# Mutating a minibinder against an SCP-like protein from Teladorsagia circumcincta

The starting design is a 94-residue minibinder, mostly helical, with no well-defined position on its target, an SCP-like protein from Teladorsagia circumcincta. Every structure here is a model, and every statement about binding comes from computation rather than measurement.

Target sequence: MYLQKYTCEAESFAQSHANSCEEEVQPANERPGYKENVYRYGGTGGLPEAAEEAMNSWWGQLANSGIPSDMQFTQAIRSRTSQVVTRWTKMAWWNNVQLGCAIRQCSNFKLVVCMYSPGGNDVGKPIYNIGAPCSACAGECFEDLCT

Starting binder: DDELRAGILLRQYGVRNLQRVAAELGLDAREIAREVARRVAPLMDEEDPRVVFAAFRRALRAEIRRHARERGLSPDRVEVTSSLERRRITVRLR

This is the structural model for those sequences.
Amino acid sequence: MYLQKYTCEAESFAQSHANSCEEEVQPANERPGYKENVYRYGGTGGLPEAAEEAMNSWWGQLANSGIPSDMQFTQAIRSRTSQVVTRWTKMAWWNNVQLGCAIRQCSNFKLVVCMYSPGGNDVGKPIYNIGAPCSACAGECFEDLCT
Amino acid sequence: DDELRAGILLRQYGVRNLQRVAAELGLDAREIAREVARRVAPLMDEEDPRVVFAAFRRALRAEIRRHARERGLSPDRVEVTSSLERRRITVRLR
């Protein structure tokens, strides 16, 4: 399990996407070496509220949607159209080493983008190794269980 | 963006009880987190992430205590502990 390093390179890719104000995930060749999470904040709050909502939305996917206990990232998980968990898996991937994020005020919404390297989500691979406790928890942890 | 960095680091370092302790002392947890993120931002791109974790913990303790003193409260009421192994920082009120 690695602590991720916040880098200018990752932030620069995130800022480039955020500046476009387009909600769709960019093609991989626009962000070589990175996977991204994108969040559209349509509320009335400022930049702090948008950032908080994005982080809560992505990180909360585990508790809301769940994954099988074997921690395998399967095609079925990748292809979910409901109970989506793929933003959490990008954040939590066991070998992530770099991240960076940006936010842009667009016309009627704010766009929050985070880049993760390598960003995981490789079908057939584990999301994290057994014994990487609590990386997914929003709260307290006991013996690999979120409380 | 210091707000975004704060949100990332609070989650990555498993920061516990900051909102609750700040509320009990009448402090602004969001402002404190933003100030801490600003202090560690120069290190984030250059230093080993374990060094940044330690710097974050130290800055968090210092900022909470400073804010408490500015409100006429004893800074000794605040305890900050951490575990790098568990990727966790805990704020407690004494």
């Amino acid at each position: 399990m690695y602590l991720q390093k916040y880098t200018c390179e990752a932030e620069s890719f995130a800022q480039s996407h955020a500046n476009s104000c387009e909600e769709e995930v960019q093609p991989a060749n626009e962000r070589p070496g990175y996977k991204e999470n994108v969040y559209r904040y349509g509320g009335t709050g400022g930049l702090p509220e948008a950032a908080e909502e994005a982080m809560n939305s992505w990180w909360g996917q585990l508790a809301n949607s769940g994954i099988p206990s074997d921690m395998q990232f399967t095609q079925a998980i990748r292809s979910r159209t409901s109970q989506v968990v793929t933003r959490w898996t990008k954040m939590a991937w066991w070998n992530n080493v770099q991240l960076g994020c940006a936010i842009r005020q667009c016309s009627n919404f704010k766009l929050v983008v985070c880049m993760y390297s390598p960003g995981g989500n490789d079908v057939g691979k584990p999301i994290y190794n057994i014994g990487a406790p609590c990386s997914a928890c929003a709260g307290e942890c006991f013996e690999d269980l979120c409380t | 963006d210091d707000e975004l960095r704060a949100g990332i680091l609070l989650r990555q370092y498993g920061v516990r009880n900051l909102q609750r302790v700040a509320a009990e002392l009448g402090l602004d947890a969001r402002e404190i987190a933003r100030e801490v993120a600003r202090r560690v931002a120069p290190l984030m791109d250059e230093e080993d992430p374990r060094v940044v974790f330690a710097a974050f913990r130290r800055a968090l303790r210092a900022e909470i205590r400073r804010h408490a003193r500015e409100r006429g409260l004893s800074p000794d009421r605040v305890e900050v502990t951490s575990s790098l192994e568990r990727r966790r920082i805990t704020v407690r009120l004494r």

Each mutant is made from the best design so far, called the incumbent, and compared with it. Mutated positions always belong to the binder.

## 1. Leu84Tyr

Leu84 is a loop residue with no assignable contacts, since the starting design has no settled pose. Once Leu84Tyr is introduced, the design is predicted to become a weaker binder, and the mutation is dropped. The larger, aromatic side chain leaves the pose just as uncertain, so no contact can explain the loss.

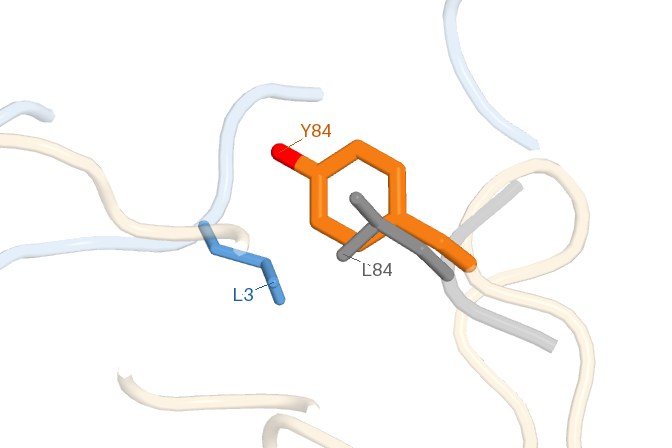
Leu84Tyr beside target Leu3, with the old side chain in gray, the new one in orange and target residues in blue. The close-ups each come from a single predicted structure, whose polar contacts are dashed; the text counts only contacts that most of the models share.

## 2. Asp45Asn

Asp45Asn swaps an acid for its neutral amide in another loop of the unplaced binder. Set against the incumbent, the mutant is predicted to be roughly equivalent, so Asp45 stays. Asn45 rests against target Cys8 in the model, but this contact brings no clear benefit.

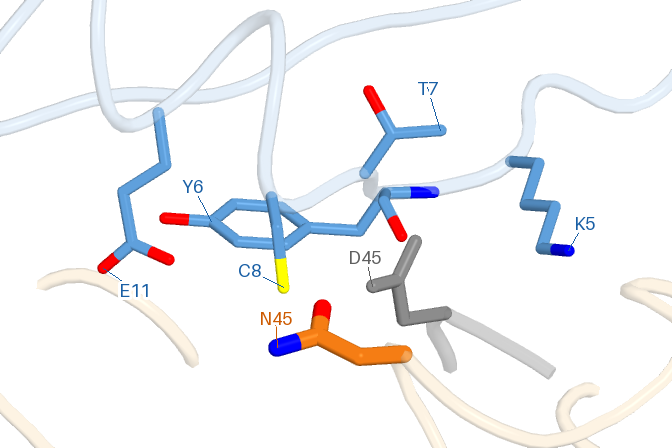
Asp45Asn with target Lys5, Tyr6, Thr7, Cys8 and Glu11.

## 3. Met44Asp

Met44, in the same loop, has no reliable partner on the target at this stage. The binder with Met44Asp is expected to underperform the incumbent and is set aside. Its placement remains unresolved. Trading a flexible, nonpolar side chain for a short acid may remove useful hydrophobic surface.

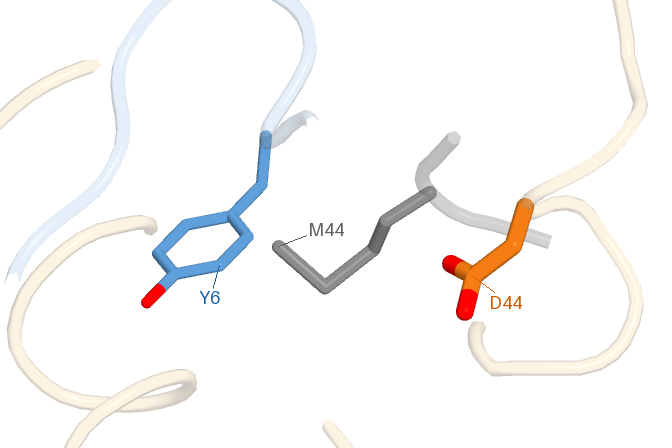
Met44Asp near target Tyr6.

## 4. Gln12Arg

Gln12 lies in helix 1, and its contacts are likewise undefined. Introduced into the incumbent, Gln12Arg produces a predicted loss in binding and is not kept. No dependable pose emerges to show whether the added length or the positive charge is responsible.

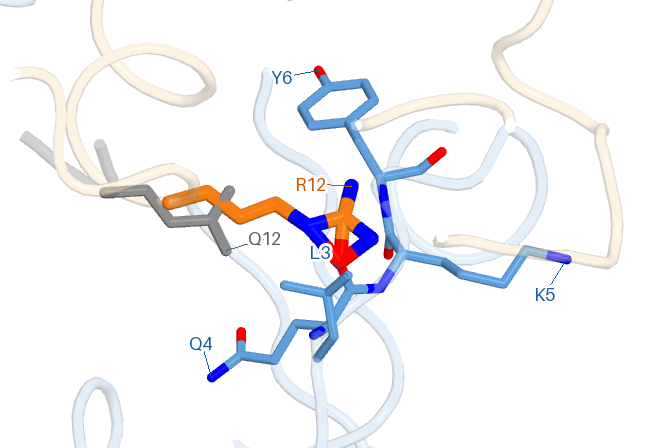
Gln12Arg with target Leu3, Gln4, Lys5 and Tyr6.

## 5. Met44Arg

Met44Arg puts a long, basic side chain in place of the loop methionine, whose partners are still unknown. In this variant, the modelled interaction with the target is weakened, and Met44 is retained. The pose is again uncertain. Since both an acid and a base fare worse, the position plausibly prefers an uncharged, nonpolar residue.

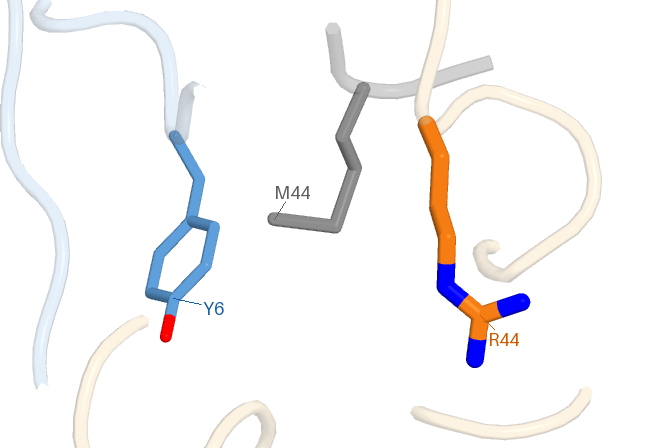
Met44Arg near target Tyr6.

## 6. Tyr13Arg

Tyr13 is an aromatic residue in helix 1 with no established target contact. Once Tyr13Arg is introduced, the design is predicted to become a far tighter binder, and it takes over as the incumbent.

The binder now has a defined pose, in which Arg13 hydrogen-bonds to the backbone of target Gln4. That residue belongs to the loop at the target's N-terminus, where backbone groups can be available to a partner. Arginine's reach and hydrogen-bond donors suit such a site and may help fix helix 1 in place, though one bond need not account for the whole gain.

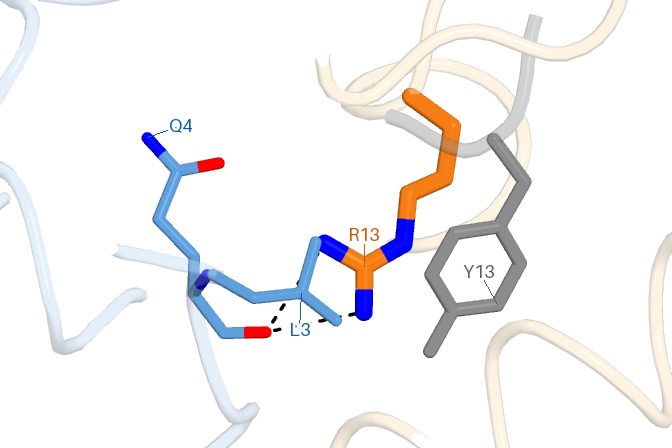
Tyr13Arg with target Leu3 and Gln4.

## 7. Arg11Met

Arg11, in helix 1, packs against target Glu52 and Met55, forms a salt bridge with Glu52, and hydrogen-bonds through its backbone to target Trp59. Compared with the incumbent, Arg11Met comes out worse in predicted binding and is discarded.

Met11 keeps the packing and the backbone bond and also reaches target Ala51, while binder Arg86 gains a salt bridge with target Asp144. The charge pair with Glu52 is gone, however, which suggests that it is worth more than these additions.

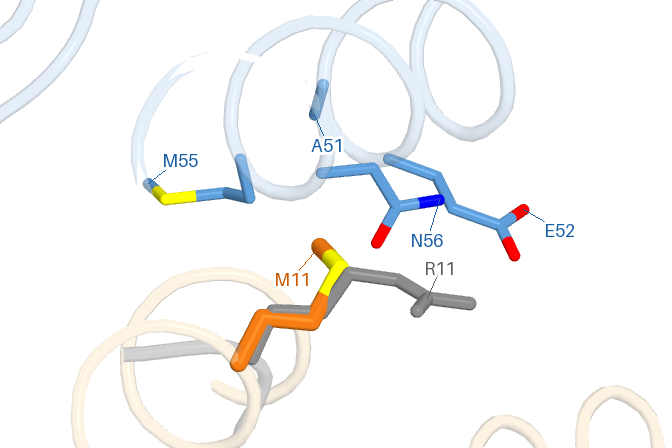
Arg11Met with target Ala51, Glu52, Met55 and Asn56.

## 8. Leu4Val

Leu4, near the start of helix 1, sits against target Leu47 and Pro48. The binder with Leu4Val is predicted to fall far short of the incumbent, so leucine stays.

Val4 only grazes Pro48 and loses Leu47, and a new salt bridge between binder Arg34 and target Glu52 does not compensate. Valine is probably too short for this nonpolar patch, and its branching close to the backbone also suits a helix less well.

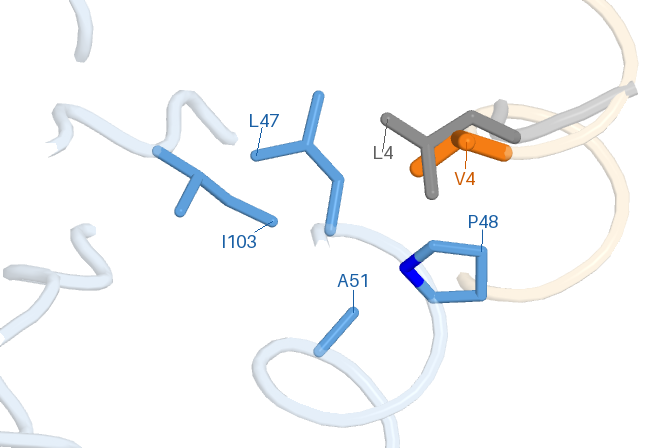
Leu4Val with target Leu47, Pro48, Ala51 and Ile103.

## 9. Arg86Gln

From a binder loop, Arg86 hydrogen-bonds to the backbone of target Pro133. Introduced into the incumbent, Arg86Gln lowers computed binding and is rejected.

Gln86 makes no lasting target contact, probably because it lacks arginine's reach. Binder Arg11 and Arg87 also lose hydrogen bonds, to target Trp59 and the backbone of target Trp94 respectively, while binder Gln12 gains packing on target Met55. The cost may therefore be spread across the interface.

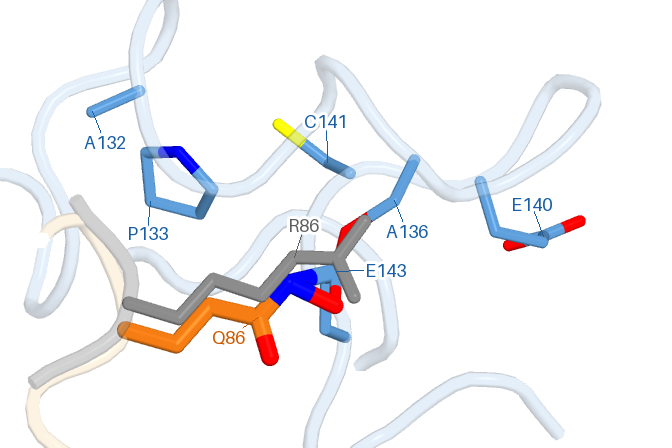
Arg86Gln with target Ala132, Pro133, Ala136, Glu140, Cys141 and Glu143.

## 10. Glu47Gln

Glu47 is a loop residue that just brushes target Lys5. In the Glu47Gln variant, the predicted interaction is weakened, and the incumbent stands.

Gln47 hydrogen-bonds to Lys5, and binder Arg87 gains a bond to the backbone of target Tyr2, while binder Arg11 loses its bond to target Trp59. A likely reading is that a neutral hydrogen bond cannot replace the attraction between an acid and the nearby lysine.

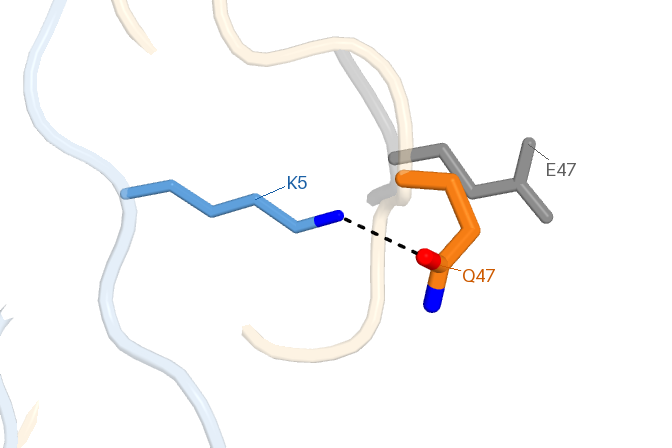
Glu47Gln with target Lys5.

## 11. Ile8Val

Ile8 projects from helix 1 into a largely hydrophobic patch formed by target Tyr6, Ala51, Met55 and Cys101. Once Ile8Val is introduced, the binder is expected to bind more weakly, and isoleucine is kept.

Val8 still meets Tyr6 and Cys101 but no longer reaches Ala51 or Met55 on the target helix. The bond from binder Arg11 to target Trp59 disappears too. With one carbon fewer, valine appears to leave the patch underfilled.

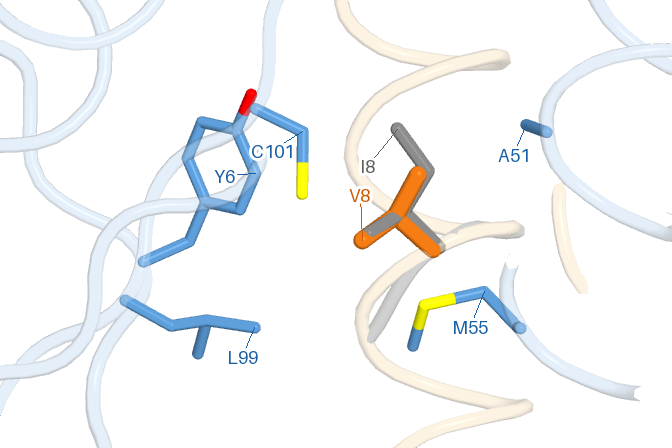
Ile8Val with target Tyr6, Ala51, Met55, Leu99 and Cys101.

## 12. Glu46Tyr

Glu46, in a loop, makes only glancing contact with target Lys5. Set against the incumbent, Glu46Tyr is predicted to be much worse and goes no further.

Tyr46 touches Lys5 just as lightly. Binder Arg88 gains packing on target Trp59, while binder Arg11 and Arg87 lose their hydrogen bonds to target Trp59 and Trp94. These shifts do not readily explain so large a drop. Lost negative charge near Lys5 or an altered loop shape could contribute.

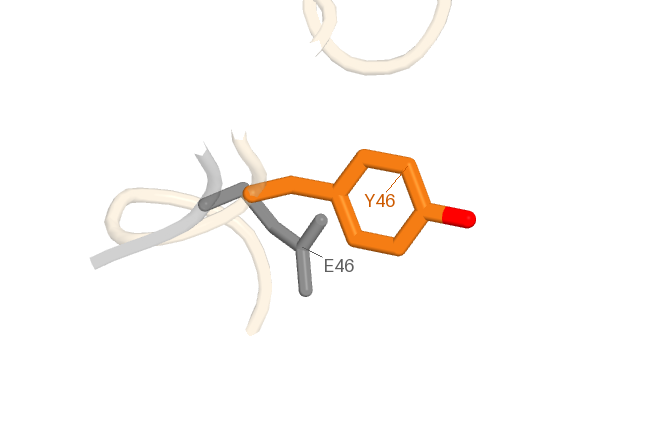
Glu46Tyr, with no target residue near enough to be drawn.

## 13. Arg5Thr

Arg5, in helix 1, lies against target Tyr6 and forms a salt bridge with target Glu11. The binder with Arg5Thr badly underperforms the incumbent in the prediction and is abandoned.

The mutant can no longer be placed reliably on the target. Threonine has neither the charge to pair with Glu11 nor a long chain to lay against Tyr6, so Arg5 is probably an anchor for the pose.

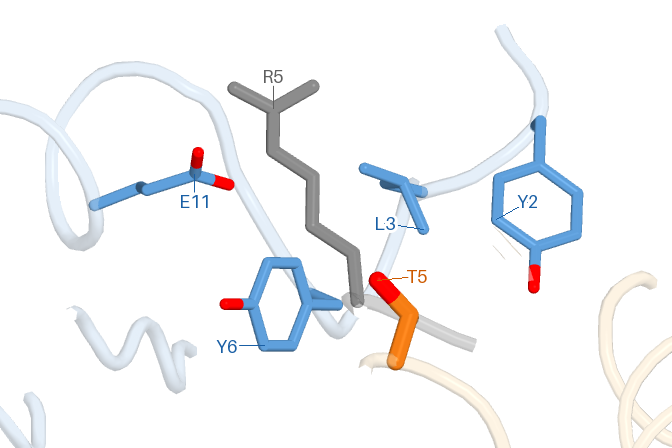
Arg5Thr with target Tyr2, Leu3, Tyr6 and Glu11.

## 14. Phe56Glu

Phe56 sits in helix 4 and has no persistent contact with the target. Introduced into the incumbent, Phe56Glu produces a predicted gain in binding, and this mutant becomes the new incumbent.

Glu56 has no persistent contact either, so the interface does not explain the gain. An indirect effect on the binder's shape or charge is possible. Binder Arg11 loses its backbone bond to target Trp59 here as well, which suggests that this bond is dispensable and a poor explanation for the earlier losses.

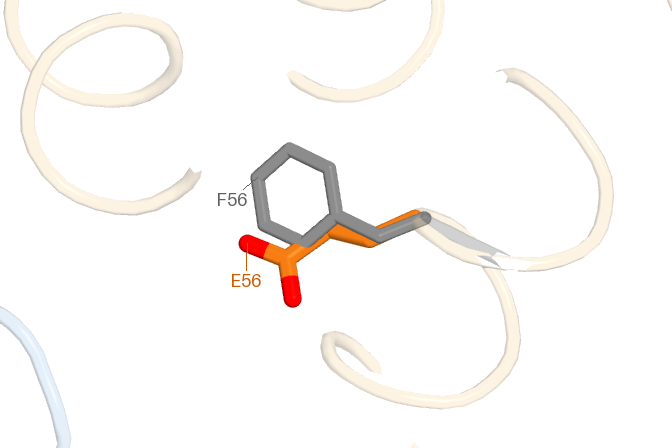
Phe56Glu, with no target residue within drawing range.

## 15. Leu84Pro

In the current incumbent, the loop residue Leu84 packs against target Met1. In the Leu84Pro variant, the modelled interaction is essentially preserved, and without a clear gain leucine stays.

Pro84 keeps the Met1 contact. Binder Arg87 picks up packing on target Gln4, while binder Pro49 loses it on target Lys5. A compact nonpolar residue seems sufficient here, although the unfavorable tyrosine was tried only before the binder had a defined pose.

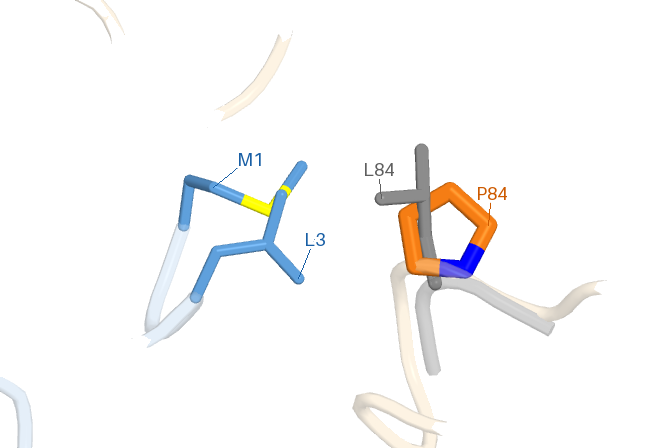
Leu84Pro with target Met1 and Leu3.

## 16. Glu35Ser

Glu35, in helix 3, does not consistently touch the target. Once Glu35Ser is introduced, the design is predicted to bind about as tightly as before, so the incumbent is unchanged.

Ser35 also stays clear of the target, which probably explains the tolerance. A new hydrogen bond from binder Arg11 to target Asn56 makes no evident difference.

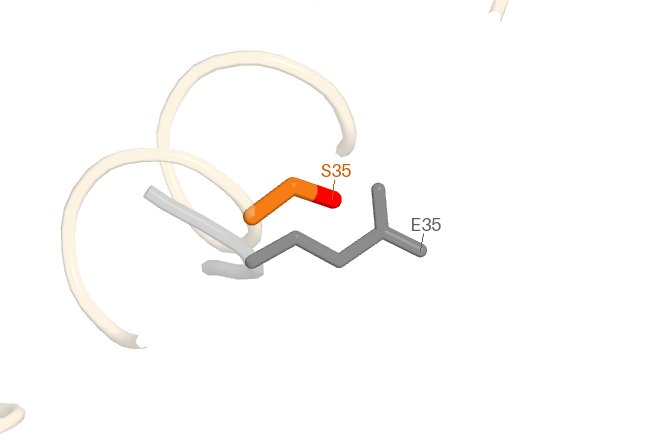
Glu35Ser, with no target residue close enough to show.

## The resulting design

The best design carries Tyr13Arg + Phe56Glu. It has a confidently modelled interface and is predicted to bind far better than the starting design.

Final binder: DDELRAGILLRQRGVRNLQRVAAELGLDAREIAREVARRVAPLMDEEDPRVVFAAERRALRAEIRRHARERGLSPDRVEVTSSLERRRITVRLR

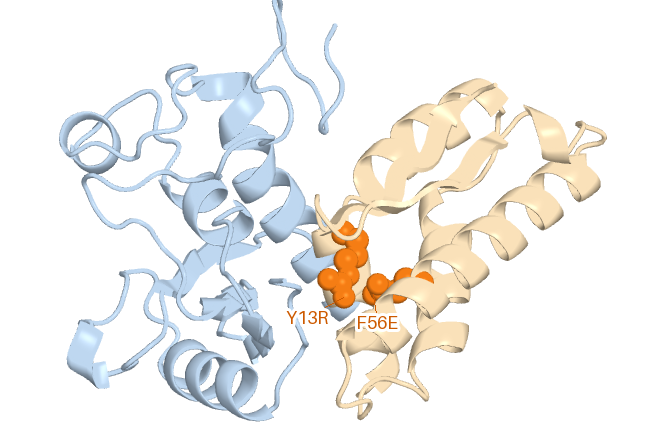
The whole final complex, with the target in pale blue, the binder in pale orange and the side chains that differ from the start as orange spheres.

## What this target wants

The predictions favor an interface built around binder helix 1, with hydrophobic side chains long enough to fill their sites: Leu4 against target Leu47 and Pro48, and Ile8 against target Tyr6, Ala51, Met55 and Cys101. Arginines flank them, with Arg5 pairing with target Glu11, Arg11 with target Glu52, and Arg13 bonding to the backbone of target Gln4. Position 12 does better as glutamine than arginine, and in the final model it hydrogen-bonds to target Tyr116 and the Met91 backbone.

Outside that helix, the predictions favor a nonpolar Met44, which ends up against target Tyr6, and acids at 46 and 47, the latter finally forming a salt bridge with target Lys5. They also prefer arginine at 86 and glutamate at 56, though neither has a steady contact in the final model. That model shows binder Arg87 bonding to the target backbone from Ala92 to Trp94, and binder Arg20, Arg30 and Arg88 pairing with target Glu143, Glu52 and Asp144, but no mutant tests these residues.

The changes to avoid, by these predictions, are shortening the hydrophobic anchors, charging position 44, and removing charges that face opposite charges on the target, even when the replacement adds a contact.